Engineer: The target is the B5 domain of the phenylalanine--tRNA ligase beta subunit from Bartonella henselae: PEIRQITFPLSEIKRLTYLEIEHEQTMTILTQLGFDSEGQGNVVVVKVPTWRPDIVGKADLVEEVMRIYGLDKIKP

The starting design is an 86-residue minibinder: MSIEEFAEIRAKHMTKDVNDGDDLADLVSRFSIIIHIMASIAPTPELSKELMGIHRKVAKLNKAGEVTYDDLKQGLKDMVEAIKNN

Predicted starting complex, target first:
């Protein structure tokens, strides 16, 4: 099976959602969701699991990170 | 923080960028992302459905090439009001 890779500037989270998330927290969430990531600093390369064909771009990654962040940090 | 507070902070920041005249297409993208997140963490399916309805109104205008800065400001206001009234 082919492995999709997404170049993910971590600044996309702040740009699209106005929320600053620490680099380490973002990477932890991506790992929890099954993404494998390489890189240091502001830009990482994210390998998309084969069972997530819905994840095609940076905005999809922002949504996934923020969904987990919200479930953990935002009280109804 | 509460879901209401989270939504209010996002709406405040985005409204400022709308008023500053940021790129309209990029603002639509930010709106779409924010409201999808809010719908995904909404405490009830009724609120989630209402939020997606607000998103669909803006998305329809955008697809038709008719979305305006005022539409985005109204969408942000509607999002916050939906959450407050839940």
């Amino acid at each position: 099976p082919e492995i999709r890779q997404i170049t993910f500037p971590l600044s996309e989270i702040k740009r699209l959602t106005y929320l600053e998330i620490e680099h380490e927290q973002t990477m932890t969430i991506l790992t929890q969701l099954g993404f494998d990531s390489e890189g240091q600093g502001n830009v990482v390369v994210v390998k998309v699991p084969t069972w997530r064909p819905d994840i095609v771009g940076k905005a999809d990654l922002v949504e996934e990170v923020m969904r987990i962040y919200g479930l953990d940090k935002i009280k109804p | 923080m509460s879901i209401e507070e989270f939504a209010e902070i996002r709406a405040k920041h985005m409204t400022k960028d709308v008023n500053d005249g940021d790129d309209l297409a990029d603002l639509v993208s930010r709106f779409s992302i924010i409201i999808h997140i809010m719908a995904s963490i909404a405490p009830t399916p009724e609120l989630s459905k209402e939020l997606m309805g607000i998103h669909r109104k803006v998305a329809k205008l955008n697809k038709a090439g008719e979305v305006t800065y005022d539409d985005l400001k109204q969408g942000l206001k509607d999002m916050v009001e939906a959450i407050k009234n839940n």

What does the site look like?

Analyst: Every structure and binding effect here is a computed prediction, not a measurement. The binder's first two helices cover target residues R15 to L19 and a helical face bearing E63, M66 and R67. Binder H13, M14, D17, R30 and I34 gather around target Y18, binder D26 pairs with target R15, and the binder's N-terminus lies along the target loop at I74 and K75.

Engineer: Predict the consequence of the binder mutations H36→R/D70→E for target engagement.

Analyst: Probably stronger engagement, making this candidate the incumbent. On helix 2, H36 only grazes target E63, whereas the longer, positively charged arginine forms a salt bridge with it. Position 70, on helix 4, has no lasting target contact either way, so the bridge is the likelier cause, though the mutations come together.

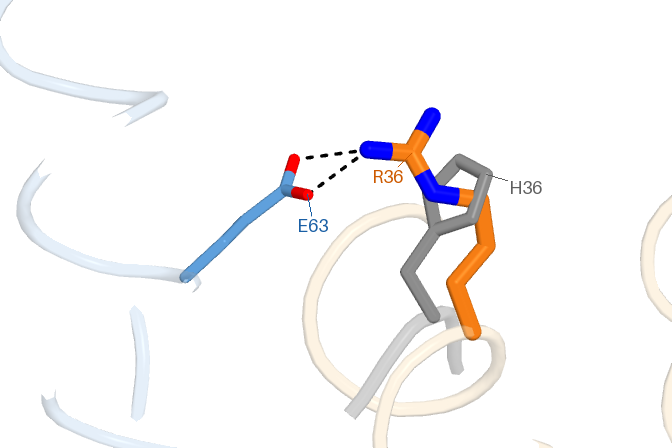
H36→R beside target E63, with the old side chain gray, the new one orange and target residues blue. Here and below, any dashes link polar atoms that lie close in one sampled model; the description keeps to bonds found in a majority of the models.

Engineer: Verdict on R30→K/R36→K/S40→K?

Analyst: Predicted to be detrimental, so the incumbent stays. All three sit on helix 2. K30 trades arginine's hydrogen bond to target Y18 for one to the target backbone at R15, and K36 keeps the E63 bridge. K40 also bridges to E63, but replaces serine's hydrogen bond to target R67 with packing that brings like charges close. Binder F6 loses target L19 and Y69 too. No single cause stands out.

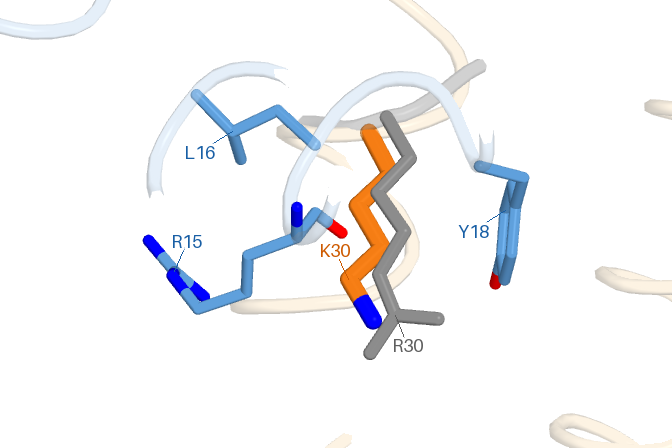
R30→K with target R15, L16 and Y18.

Engineer: Would R30→K/R36→K/I37→V likely compromise the binder's hold on the target?

Analyst: Unlikely; the hold is predicted to tighten, and all three carry forward. K30 again bonds to the backbone of target R15, now without the close approach of like charges that R30 has. K36 keeps its bridge, and the smaller V37 covers target E63, M66 and R67 as isoleucine does. Relative to the previous candidate, the advantage could come from valine at 37, serine at 40, or both.

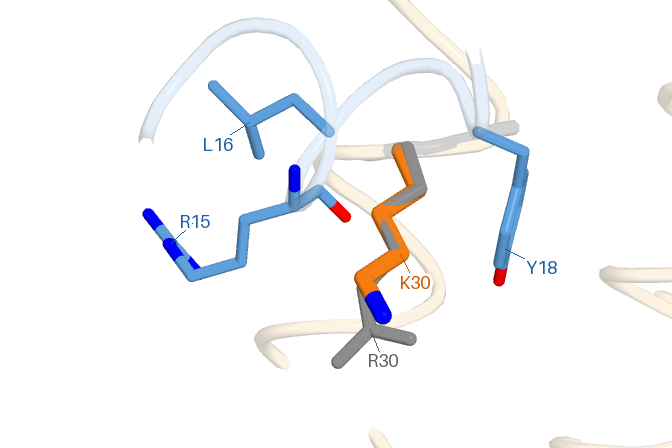
R30→K amid target R15, L16 and Y18.

Engineer: What does M1→Y/D26→Y/S40→W do to engagement?

Analyst: It is predicted to be far weaker. At the N-terminus, Y1 keeps a backbone hydrogen bond with target K75 but drops the one with K73. On helix 2, Y26 exchanges the salt bridge to target R15 for hydrogen bonds and packing, while W40 leans on target R67, which serine only brushes. Added aromatic contact may be poor compensation for a lost charge pair.

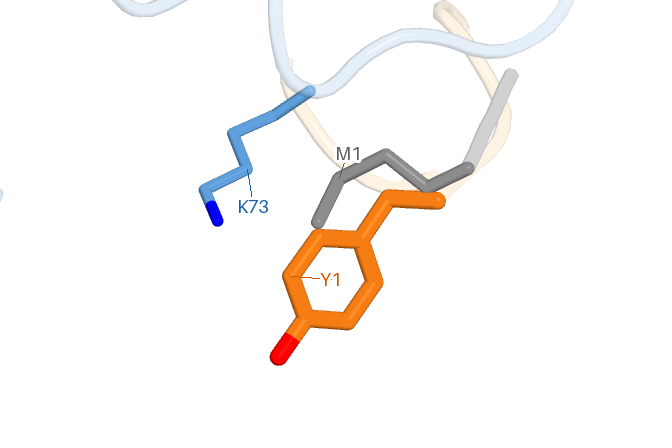
M1→Y near target K73.

Engineer: Verdict on M14→Y/V37→Q?

Analyst: Strongly detrimental, as modelled. Y14, on helix 1, rests against target Y18 as methionine does. Q37 stays against target M66 and hydrogen-bonds to its backbone, but gives up E63 and R67. Binder M1 also loses both backbone bonds. A polar amide may suit this spot beside methionine poorly, although the tyrosine could share the blame.

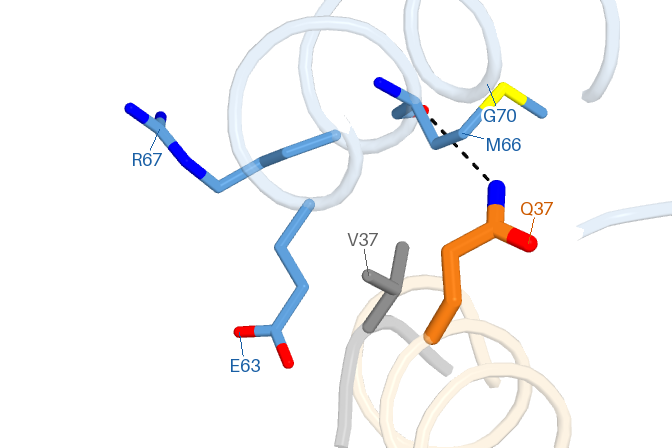
V37→Q with target E63, M66, R67 and G70.

Engineer: Would I3→M/R10→Y/M14→L likely compromise the hold?

Analyst: Yes, severely, by the prediction. All three are on helix 1. M3 shifts from target I74 to K75 and P76, while L14 stays on target Y18. R10 hydrogen-bonds to the target backbone at T17 and Y18 and touches L19. Y10 instead bonds to the backbone at L16 and lies against T17 and Y18. Arginine offers backbone carbonyls several hydrogen-bond donors, so losing it is plausibly costly.

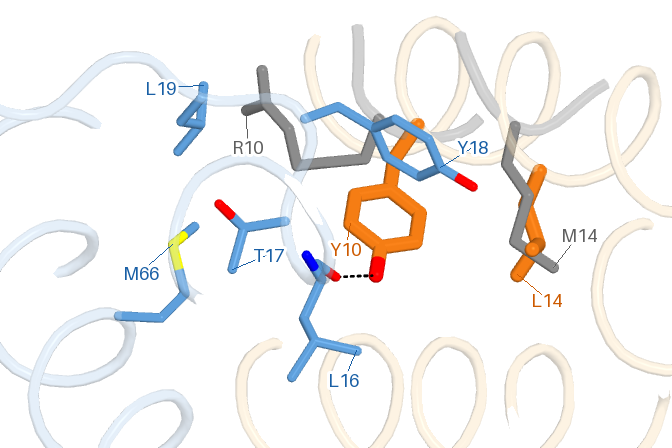
R10→Y/M14→L with target L16, T17, Y18, L19 and M66.

Engineer: Predict the consequence of I3→L/I33→V.

Analyst: No real change in engagement is expected, and the incumbent stays. L3 preserves the contact with target I74. On helix 2, the shorter V33 keeps target E63 but lets go of L16, while binder S40 gains a hydrogen bond to target R67. Both positions appear to tolerate a similar aliphatic side chain.

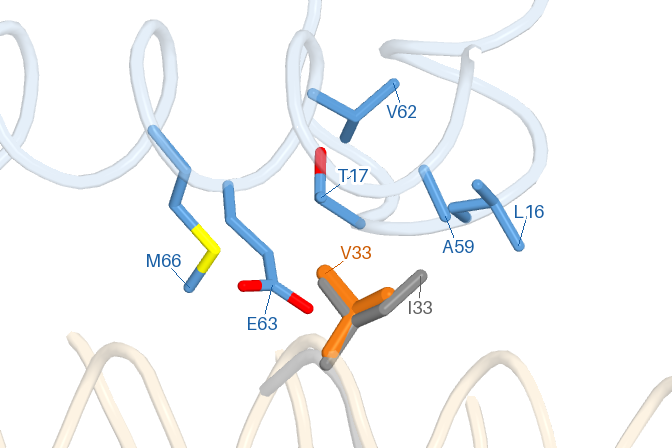
I33→V among target L16, T17, A59, V62, E63 and M66.

Engineer: Verdict on F6→I/V37→Y/S40→D?

Analyst: Predicted to be highly detrimental. The binder cannot be placed reliably, so the new contacts are unknown. In the incumbent, F6 on helix 1 spans target L19, M66, Y69, G70 and I74. Isoleucine might underfill that patch, tyrosine might crowd the space V37 occupies, and D40 might repel target E63.

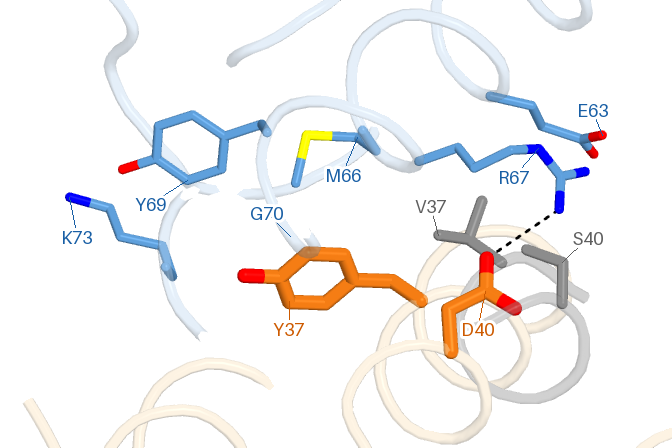
V37→Y/S40→D with target E63, M66, R67, Y69, G70 and K73.

Engineer: Would S2→V/F6→Y/I33→N likely loosen the hold?

Analyst: Yes, a much weaker hold is predicted, again with no trustworthy arrangement of the complex. S2, in the N-terminal loop, hardly meets target I74, so suspicion falls more on the others. A hydroxyl at 6 and an amide at 33 both put polar groups where the incumbent uses nonpolar packing.

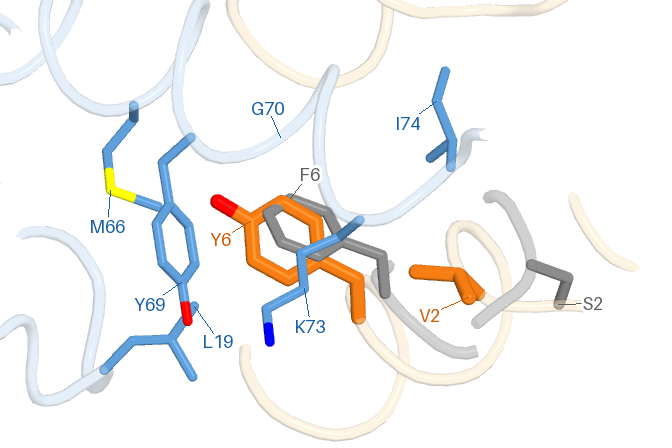
F6→Y/S2→V with target L19, M66, Y69, G70, K73 and I74.

Engineer: How does engagement respond to K30→W/I33→Y/I41→H?

Analyst: It is expected to fall sharply, and the modelled placement is too uncertain to interpret. In the incumbent, K30 lies against target L16 and Y18, I33 against L16 and E63, and I41 against R67 and L71. Three rings along this face may keep helix 2 from seating.

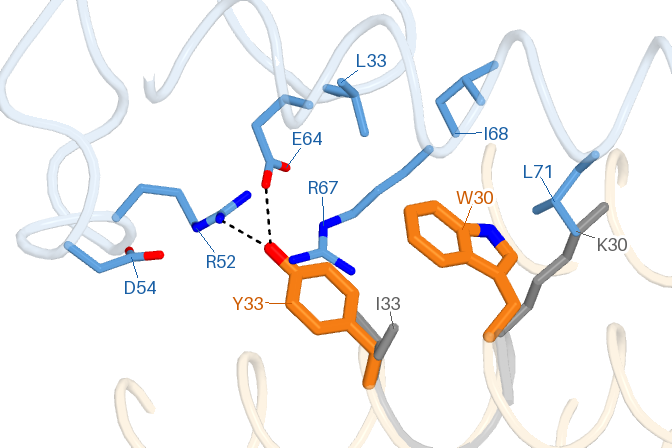
I33→Y/K30→W, with the old binder superimposed on the new pose, alongside target L33, R52, D54, E64, R67, I68 and L71.

Engineer: Verdict on M14→L/I33→V/S40→K?

Analyst: Slightly beneficial in the prediction, and this becomes the incumbent. L14 keeps target Y18, and V33 keeps target E63 while releasing L16. Where serine only skims target R67, K40 lies along it and joins binder K36 in bridging to E63. That bridge may help, but S40→K also appears in an earlier losing candidate, so its value may depend on its neighbours.

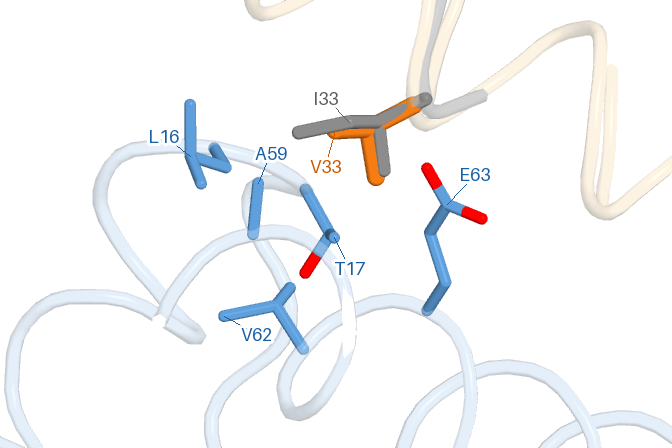
I33→V with target L16, T17, A59, V62 and E63.

Engineer: Would E8→K/H13→K/S29→E likely compromise the hold?

Analyst: Unlikely; the computed hold stays about the same, and none carries forward. On helix 1, position 8 has no persistent target contact, and K13 takes over histidine's packing against target Y18. On helix 2, E29 firms up serine's glancing contact with target L16 and adds a salt bridge to R15. The contacts do not explain why that brings no gain.

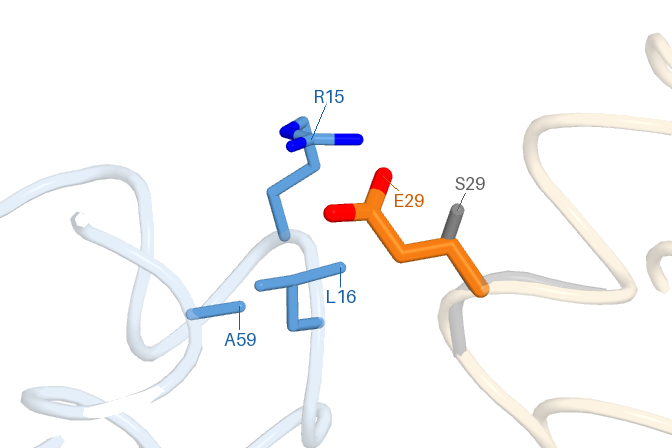
S29→E beside target R15, L16 and A59.

Engineer: Predict the consequence of M1→W/H13→E/I34→V.

Analyst: Weaker engagement is expected. W1 keeps both backbone bonds, and E13 still meets target Y18. On helix 2, V34 touches target M66 in place of T17 and Y18, while binder K30 switches its hydrogen bond from the R15 backbone to Y18. Thinner packing around T17 and Y18 is one possible cause.

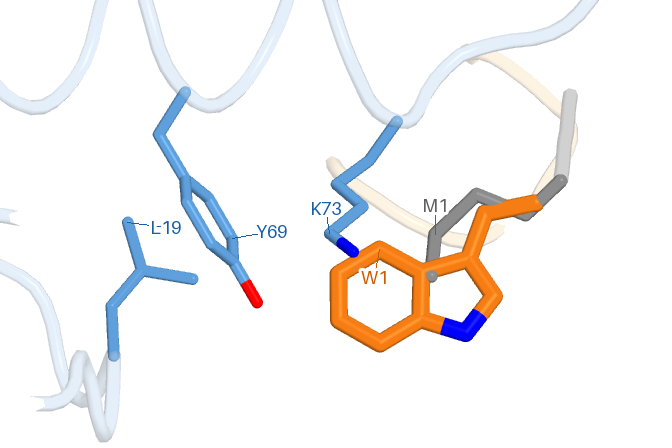
M1→W with target L19, Y69 and K73.

Engineer: Verdict on M1→E/R10→V/H13→M?

Analyst: Heavily detrimental, as computed. E1 loses the backbone bonds to target K73 and K75. V10 scarcely reaches target T17 and Y18, forfeiting arginine's bond to the T17 backbone and its contact with L19. M13 stays on Y18, but binder F6 loses target Y69 and I74. The missing hydrogen bonds may leave helix 1 poorly anchored.

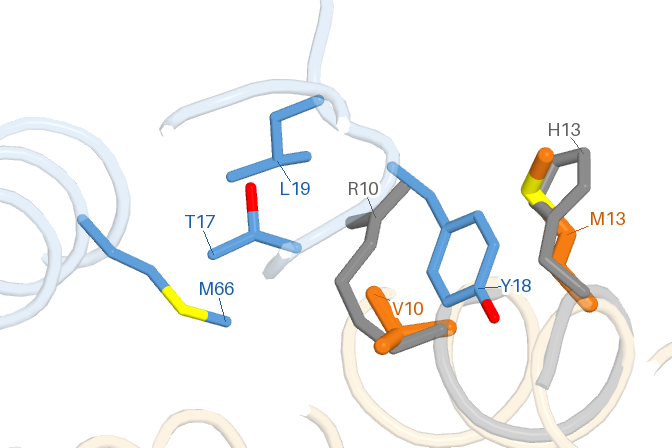
R10→V/H13→M with target T17, Y18, L19 and M66.

Engineer: Which candidate ranks best overall?

Analyst: The one carrying M14→L/R30→K/I33→V/H36→K/I37→V/S40→K/D70→E relative to the start. It is predicted to bind far better than the starting design, with a confidently modelled interface: MSIEEFAEIRAKHLTKDVNDGDDLADLVSKFSVIIKVMAKIAPTPELSKELMGIHRKVAKLNKAGEVTYEDLKQGLKDMVEAIKNN

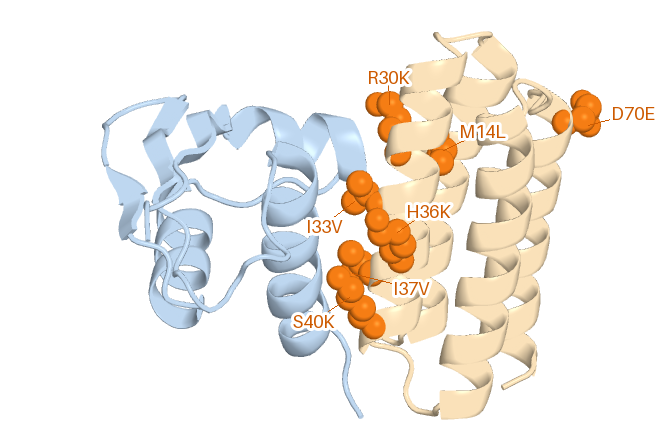
The whole final complex, with the target pale blue, the binder pale orange and side chains that differ from the start as orange spheres.

Engineer: What does this target want from a binder?

Analyst: Because the mutations come in groups, individual preferences are inferences. On helix 1, the predictions favor phenylalanine at 6 against the patch around target M66, and arginine at 10 to reach the target backbone at T17. They favor an N-terminus that pairs backbone to backbone with target K73 and K75, and an aliphatic residue at 3. Target Y18 is best enclosed by binder H13, D17, K30, I34 and leucine or methionine at 14.

On helix 2, they favor aspartate at 26 opposite target R15, and positive charge opposite target E63, at 36 and, less certainly, at 40. Aliphatic side chains suit 33, 37 and 41, with valine sufficient at the first two. They disfavor rings or polar amides at those three positions, and every candidate that replaces binder F6, R10 or D26 ranks far lower.